Mutating a nanobody against a FimD/PapC C-terminal domain

The starting design is a 122-residue nanobody set against the strands of a FimD/PapC C-terminal domain-containing protein from an unclassified Lysobacter.

Target: MRFSIQKIRAAVLILHDAAGQALPVGTRVHGPGGTDAVVGYDGEVYLESLQDHNDLRIDTPAGACRVRFDYPAHAQGIARIGPLSCAAQVSP

Starting nanobody: QVQLQESGGGLVQAGGSLRLSCAVSGSISRIYQSGWYRQAPGKQREFVASISLTGRTHYRDSVKGRFTISRDNAKNTVYLQMNSLKPEDTAVYYCNAIVLESGGRRIYDLYWGQGTQVTVSS

Modelled complex:
Amino acid sequence: MRFSIQKIRAAVLILHDAAGQALPVGTRVHGPGGTDAVVGYDGEVYLESLQDHNDLRIDTPAGACRVRFDYPAHAQGIARIGPLSCAAQVSP
Amino acid sequence: QVQLQESGGGLVQAGGSLRLSCAVSGSISRIYQSGWYRQAPGKQREFVASISLTGRTHYRDSVKGRFTISRDNAKNTVYLQMNSLKPEDTAVYYCNAIVLESGGRRIYDLYWGQGTQVTVSS
């Protein structure tokens, strides 16, 4: 019998705006490799295939913003990460 | 493609019970989160309850202890058991779900049902 061992980086992120309020239900989060998800109740969003270092774009009614975070090195199963404040995109 | 259909609404006396169902149909790979919201005439739609993939639940404070959200993954159906109903629970109840469709792209989308009327008389 042979098992394929894969590192699974799945998480529920808890996303807030700059004022500390949960992002609205339905807010689009752009995940790695073209994976997309939507924010559910209480700012929670489920993502898979996360990287060790993440920088995700989020499209809110107030405009685009980003969250940056590291995936916990020793997480087992689905990690819970946050609250994370979604920072507005800054143009060079 | 993905459709949500509520049932179980109706007229009930205060203190009574109703059980709402929300059947999710279509090409479904996974449902991450389902929820119930309600809207009374002239008011904004408000959160009632949610249940996540892991079974984690949340409730609006005014319904805690009276309402219970649950689901049957084999049937892709979400339930709201409403006990000790009060006139202020009168509203149209909507379900929603965050769904990964079958068939290739790894995109979760939000879907809403059409709503079912709940009326609680004194």

Numbering is sequential along each chain, with no antibody scheme. Every structure and binding outcome here is a prediction, untested by experiment.

CDR3 runs alongside a target strand, with Arg106 and Tyr108 pairing backbone to backbone with target Asp36, and Asp109 forming a salt bridge to target Arg28. In CDR1, Arg30 pairs with target Glu48 and Tyr32 rests on target Tyr46. Binder Gln33, Phe47 and His58 gather around target Tyr41, while CDR2's Arg56 lies against the like-charged target Arg80. Each mutant is built on the baseline, the best design so far. Mutations are always in the binder, and the partners they contact are the target's.

1. Gln33→Arg, Arg56→Tyr and His58→Tyr replace a hydrogen bond donor to the Tyr41 backbone, the neighbor of Arg80 and a ring against Tyr41. Computed binding goes down sharply. No reliable pose emerges, so crowding around Tyr41 is only a guess at the cause.

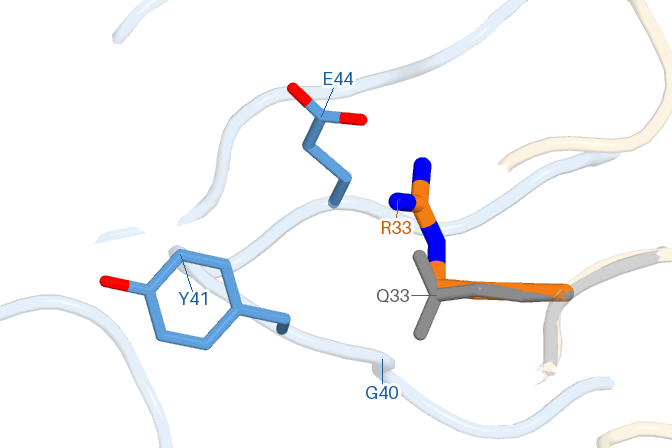
Gln33→Arg, overlaid on the earlier pose near target Gly40, Tyr41 and Glu44, with the old side chain gray, the new one orange and target residues blue. Throughout, dashed lines are the polar contacts of just the one model drawn; only those that persist from model to model count as bonds in the text.

2. Arg56→Tyr, Ile98→Val and Asp109→Tyr alter the contacts with Arg80, Val38 and Arg28, respectively. The mutant scores far below the baseline and cannot be placed with confidence. Giving up the Arg28 salt bridge is a plausible cost, though any of the three could be responsible.

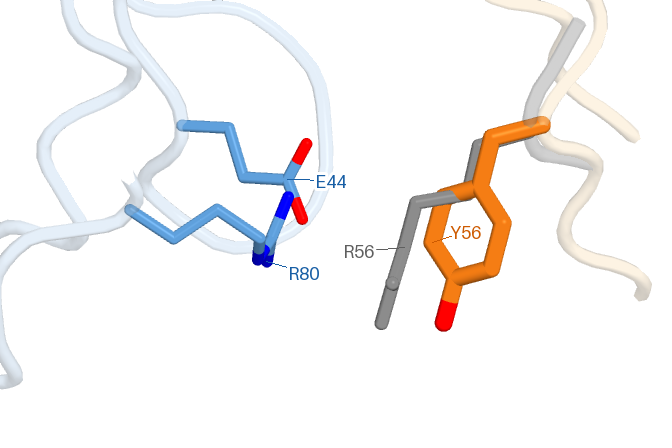
Arg56→Tyr, overlaid on the earlier pose beside target Glu44 and Arg80.

3. Arg30→Ile, Tyr32→Leu and Leu110→Phe change the residues meeting Glu48, Tyr46 and Val25. Predicted affinity falls steeply, and the pose is uncertain. CDR1 gives up a charge and an aromatic ring together, which may be too much.

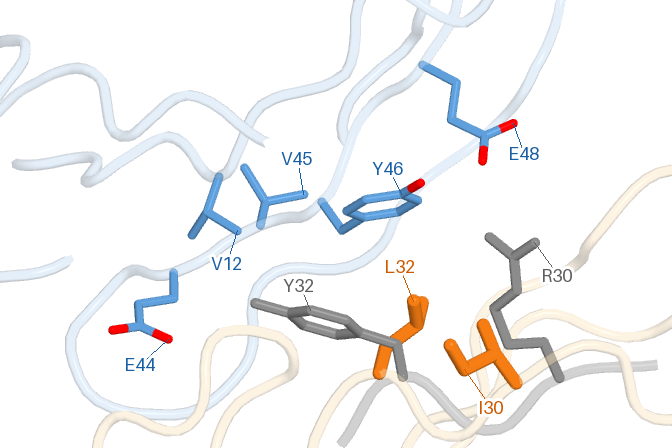
Tyr32→Leu and Arg30→Ile, with target Val12, Glu44, Tyr46 and Glu48.

4. Tyr32→Trp enlarges the CDR1 ring lying against Tyr46. This is predicted to boost binding, and the mutant becomes the baseline. The indole keeps Tyr46 and also reaches Val12, probably covering more of this hydrophobic patch.

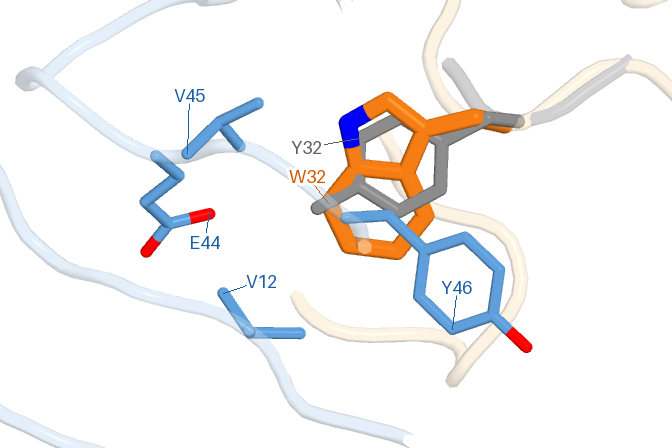
Tyr32→Trp, with target Val12, Glu44, Val45 and Tyr46.

5. Ile98→Pro, Arg106→Thr and Leu110→Trp act on CDR3, where Ile98 touches Val38, Arg106 lies along Thr35 and Asp36, and Leu110 began against Val25. They are predicted to destabilize the complex severely, leaving no trustworthy pose. Proline could distort the base of the loop, but its effect is not isolated.

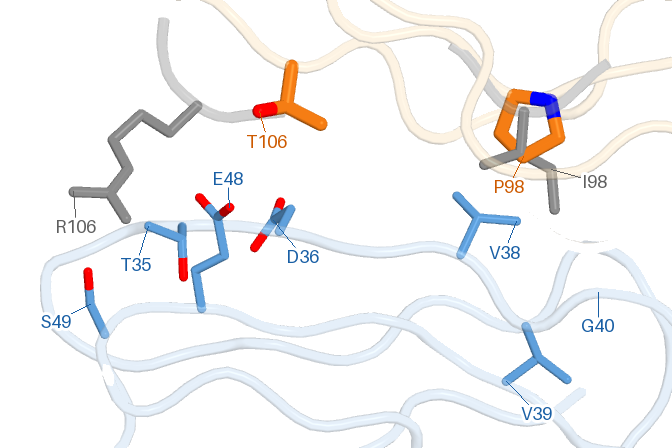
Arg106→Thr and Ile98→Pro, overlaid on the earlier pose near target Thr35, Asp36 and Val38.

6. Tyr108→Gln removes a ring that touches Ala37 and Tyr46, at a position whose backbone bonds to Arg28 and Asp36. Computed binding holds level, and Tyr108 stays. Glutamine keeps those bonds and the Ala37 contact, and adds hydrogen bonds to the Val38 and Tyr46 backbones, apparently an even trade for the ring.

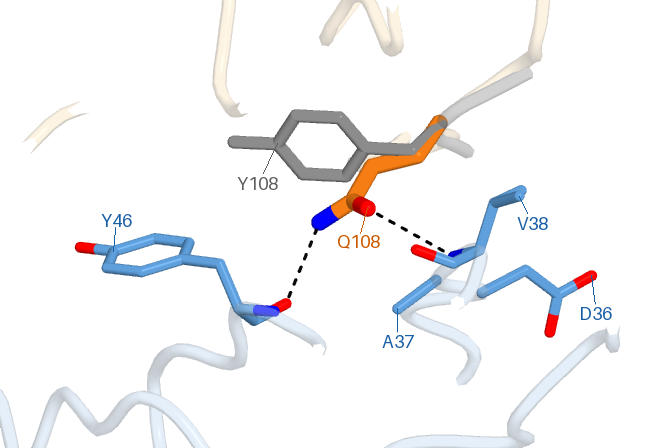
Tyr108→Gln, with target Asp36, Ala37, Val38 and Tyr46.

7. Trp32→Asp, Ile98→Trp and Arg106→Ser replace residues touching Val12 and Tyr46, Val38, and Thr35 and Asp36, respectively. Predicted affinity falls a long way. With no dependable pose to inspect, I can only suspect the acid on a hydrophobic patch or the extra bulk near Val38.

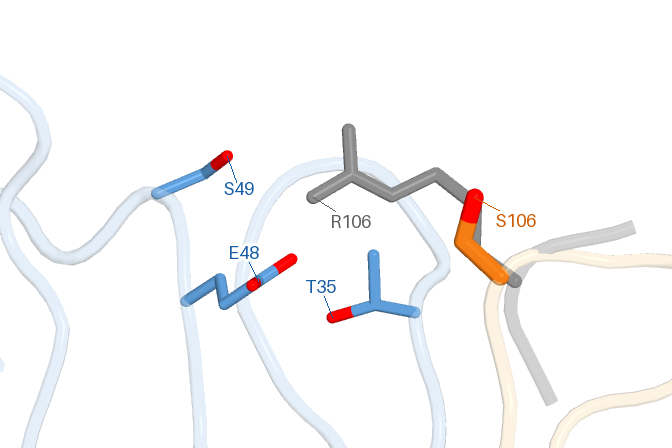
Arg106→Ser, overlaid on the earlier pose near target Thr35, Glu48 and Ser49.

8. Ser52→Asn, Leu53→Ile and Arg56→His rework CDR2. Ser52 and Leu53 make no lasting contact, while Arg56 now bridges to Glu44 but remains beside Arg80. Computed binding goes up, and all three mutations enter the baseline. Asn52 hydrogen-bonds to Glu44, Ile53 nestles against Tyr46 and Ile78, and His56 touches Arg80 without a full positive charge. Binder Gln33 also gains Glu44 and Arg30 gains Tyr46, although Trp32 leaves Val12 and Tyr108 leaves Tyr46. A closer-fitting CDR2 probably explains the gain, with the credit shared.

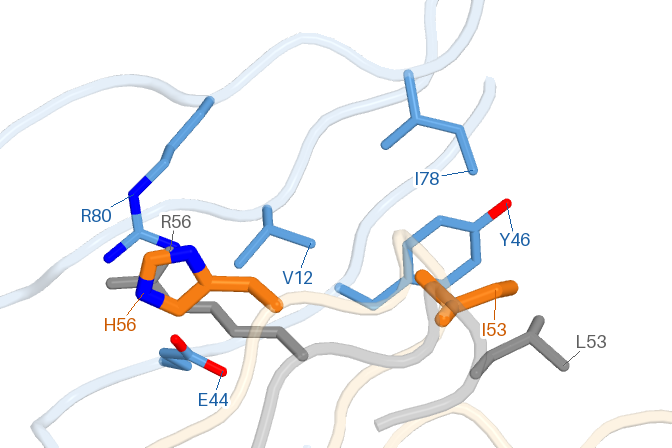
Arg56→His and Leu53→Ile, with target Glu44, Tyr46, Ile78 and Arg80.

9. Arg106→Asn shortens a residue that touches and hydrogen-bonds to Thr35 while pairing with the Asp36 backbone. Predicted affinity is essentially unchanged, so Arg106 remains. Only the backbone pairing survives, suggesting that it matters more than the side chain.

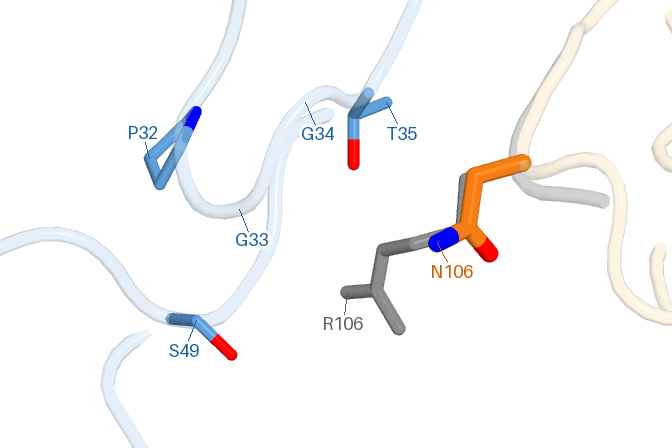
Arg106→Asn, with target Pro32, Gly33, Gly34 and Thr35.

10. Tyr108→Gln is applied to the present baseline, where the ring touches Thr35 and Ala37. The mutant scores level with it and is not kept. Glutamine preserves the bonds to Arg28 and Asp36 and again reaches the Val38 and Tyr46 backbones. Binder Leu100 gains Tyr46 as Ile107 loses Asp36, and the exchanges seem to cancel.

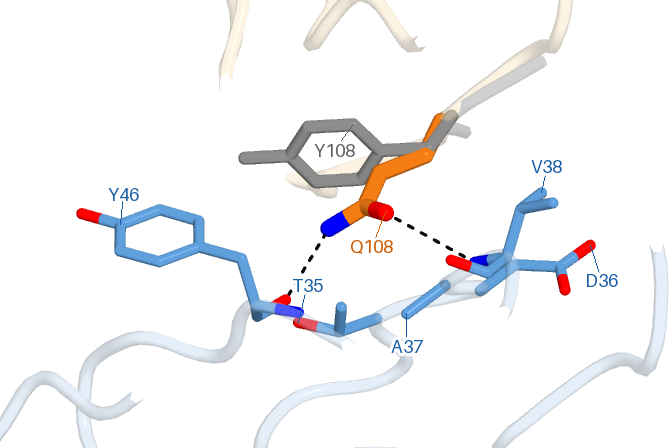
Tyr108→Gln, with target Thr35, Ala37, Val38 and Tyr46.

11. Thr54→Ser, Tyr108→Met and Asp109→Leu alter a contact with Ile78 and the CDR3 pair that holds Arg28. The combination is predicted to diminish binding greatly. Ser54 only grazes Val12 and Ile78, Met108 keeps Asp36 but loses the backbone bond to Arg28, and Leu109 finds no stable partner. Releasing Arg28 is the likeliest cost.

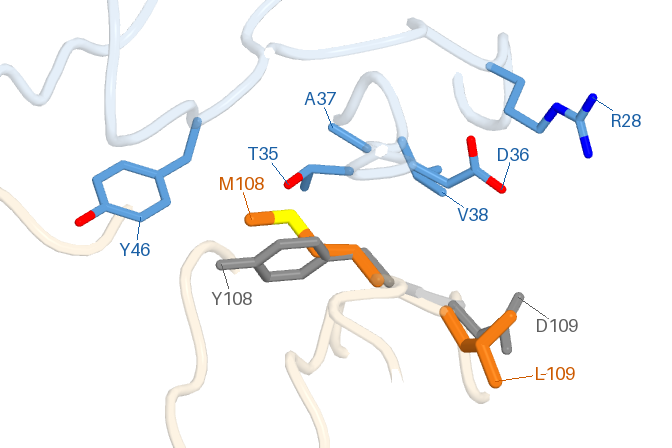
Tyr108→Met and Asp109→Leu, with target Arg28, Asp36, Ala37 and Tyr46.

12. Ile28→Val, His56→Arg and Arg106→Asn change a CDR1 residue with no regular target contact, the neighbor of Arg80 and the partner of Thr35. Computed binding hardly moves, and the baseline stands. Val28 stays clear, Asn106 keeps the Asp36 pairing, and Arg56 brings its charge back beside Arg80. That repulsion seems tolerable, which points toward Asn52 and Ile53 as the source of mutant 8's gain.

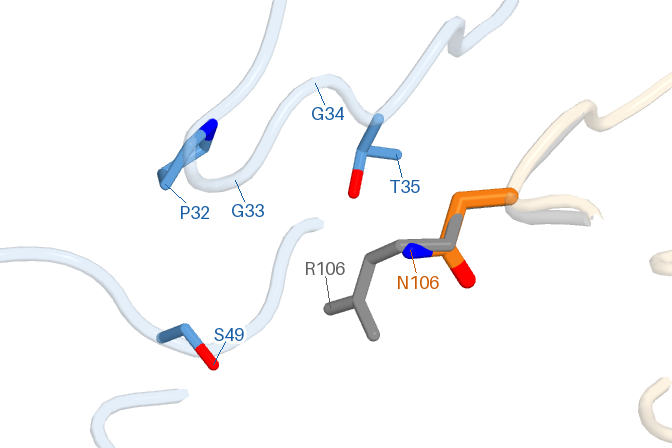
Arg106→Asn, with target Gly33, Gly34, Thr35 and Ser49.

13. Trp32→Asp, Ile53→Ser and Ile107→Met replace the ring now spanning Glu44, Val45 and Tyr46, the side chain against Tyr46 and Ile78, and a contact with Asp36. Predicted affinity falls. Asp32 keeps only Tyr46 and Ser53 scarcely reaches it, while Met107 adds Arg28. Lost hydrophobic cover around Tyr46 probably outweighs that addition.

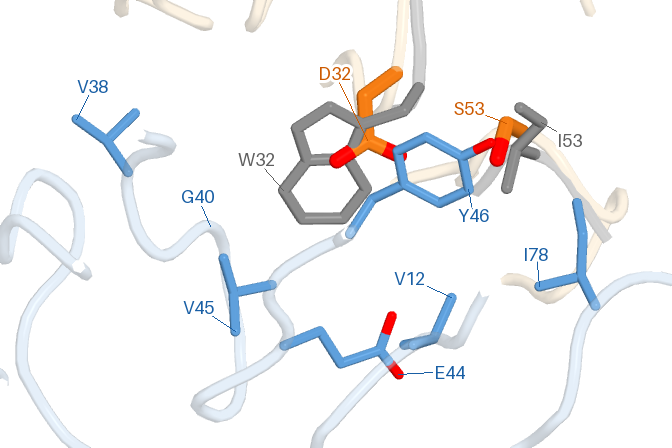
Trp32→Asp and Ile53→Ser, with target Glu44, Val45, Tyr46 and Ile78.

14. Ile98→Thr, Tyr108→Thr and Asp109→Met change CDR3 where it meets Val38, Thr35 to Ala37, and Arg28. The result scores far below the baseline. Thr98 merely brushes Val38, and both the backbone bond and the salt bridge to Arg28 disappear, as in mutant 11. CDR1 loosens too, and a salt bridge from binder Arg106 to Glu48 evidently cannot compensate.

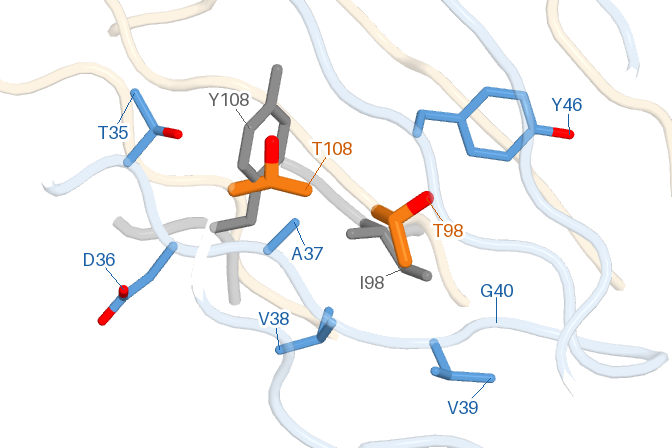
Tyr108→Thr and Ile98→Thr, with target Asp36, Ala37, Val38 and Gly40.

15. Gln33→Glu, Asn52→Arg and Tyr108→Gln replace two residues that hydrogen-bond to Glu44, plus the ring on Thr35 and Ala37. Computed binding goes down. Glu33 keeps Tyr41 but loses Glu44, a fellow acid, while Arg52 bridges to Glu44 at the price of approaching Arg80. Gln108 bonds much as before and was neutral alone, so the new charges are the likelier cause.

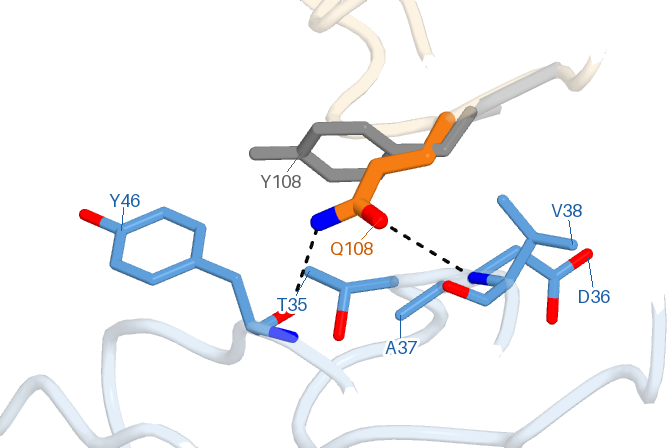
Tyr108→Gln, with target Asp36, Ala37, Val38 and Tyr46.

16. Ile53→Phe puts a ring in place of the branched side chain touching Tyr46 and Ile78. It is predicted to destabilize the complex. Phe53 keeps both partners, but binder Gln33 loses its Glu44 bond, and both it and Ser50 lose packing against Tyr41. Despite small gains elsewhere, the ring seems to push its neighbors out of position.

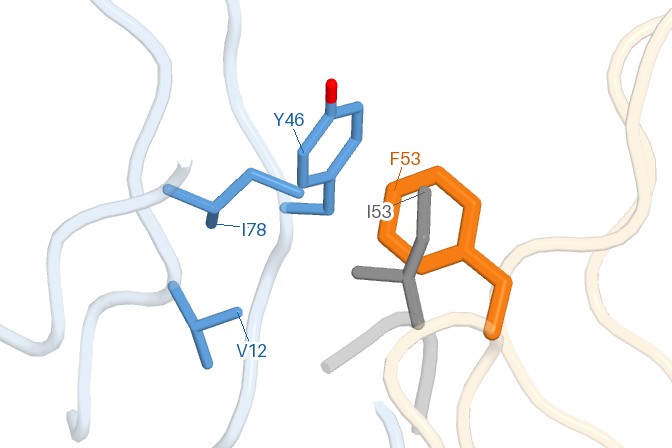
Ile53→Phe, with target Val12, Tyr46 and Ile78.

17. His56→Ile, His58→Arg and Arg106→Gln change the contact with Arg80, a residue that touches Tyr41 and Asp42 and bonds to Glu44, and the partner of Thr35. Predicted affinity falls heavily. Ile56 still meets Arg80 and Gln106 still pairs with Asp36. Arg58 gains a salt bridge to Asp42 but loses Glu44 and sits near Arg80, making it my main suspect.

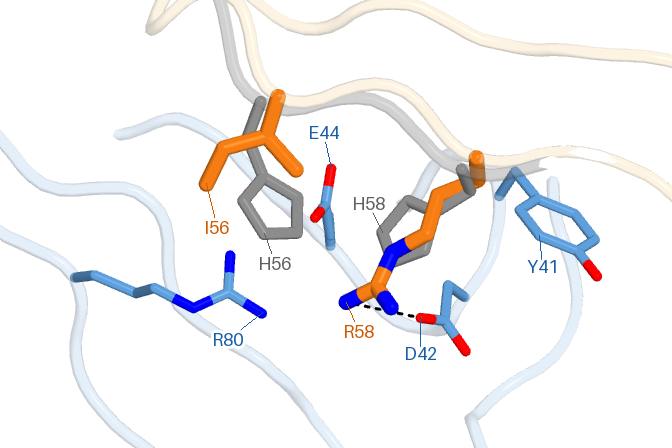
His58→Arg and His56→Ile, with target Tyr41, Asp42, Glu44 and Arg80.

18. Ile107→Asn makes a side chain lying against Asp36 polar. The mutant scores below the baseline. Asn107 hydrogen-bonds to the Asp36 backbone, but binder Arg106 loses its own pairing there and its packing against Thr35. The new bond appears to come at the expense of the strand pairing.

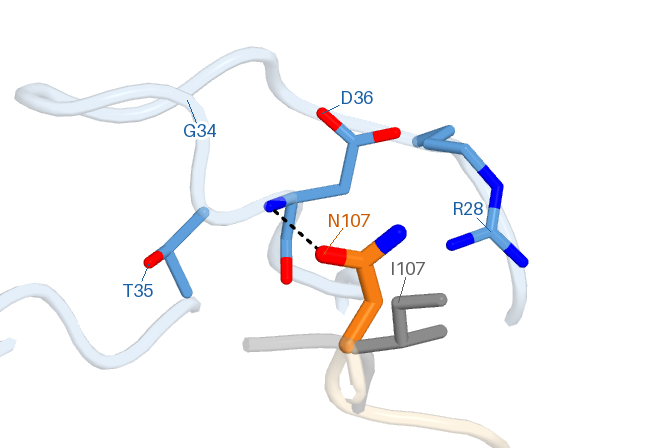
Ile107→Asn, with target Arg28, Gly34, Thr35 and Asp36.

19. Arg30→Tyr, Ile53→Leu and Arg106→Phe affect the Glu48 salt bridge, the contact with Tyr46 and Ile78, and the hydrogen bond to Thr35. Computed binding goes down a great deal. Tyr30 only skims Tyr46 and Glu48, whereas Leu53 keeps its partners and Phe106 retains the Asp36 pairing. The lost salt bridge is the most visible explanation, though it is not tested alone.

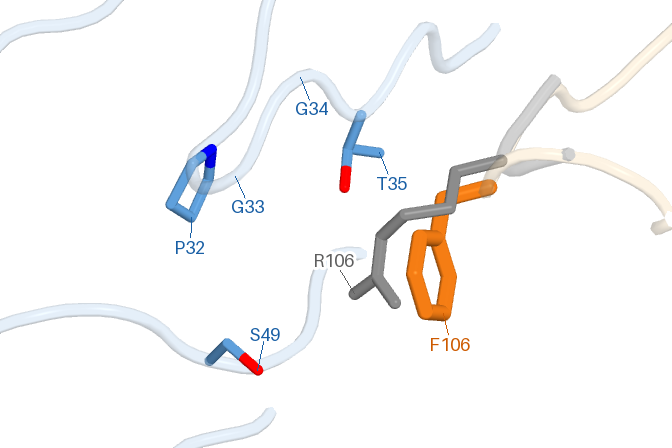
Arg106→Phe, with target Pro32, Gly33, Gly34 and Thr35.

The best design is mutant 8, carrying Tyr32→Trp, Ser52→Asn, Leu53→Ile and Arg56→His. It scores far above the start, and its interface is predicted with confidence.

Final nanobody: QVQLQESGGGLVQAGGSLRLSCAVSGSISRIWQSGWYRQAPGKQREFVASINITGHTHYRDSVKGRFTISRDNAKNTVYLQMNSLKPEDTAVYYCNAIVLESGGRRIYDLYWGQGTQVTVSS

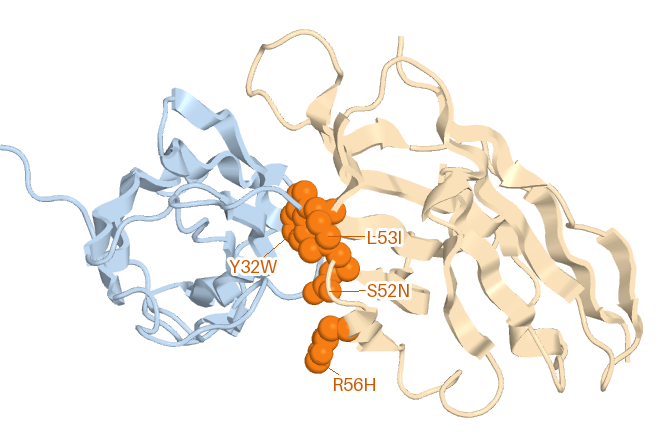
The final complex, with the target pale blue, the binder pale orange and side chains that differ from the start as orange spheres.

The predictions favor hydrophobic cover around target Tyr46 and Ile78, supplied by a large aromatic at binder position 32 and a compact, branched side chain at 53. Around target Tyr41 and Glu44 they favor neutral hydrogen-bonding residues, namely binder Gln33, Asn52 and His58. They also favor CDR3 paired with the backbone of target Asp36, with binder Ile107 alongside and Ile98 on target Val38. The salt bridges from binder Asp109 to target Arg28 and from binder Arg30 to target Glu48 look worth keeping, although that evidence comes from combined mutations.

There is some freedom in the binder, since 56 accepts His or Arg, 106 Arg or Asn, and 108 Tyr or Gln. The predictions argue against a ring at 53, asparagine at 107 and, less directly, small polar residues at 32 and 53 or new charges at 33, 52 and 58. An added hydrogen bond or salt bridge seems to be of little use here when it displaces contacts already in place.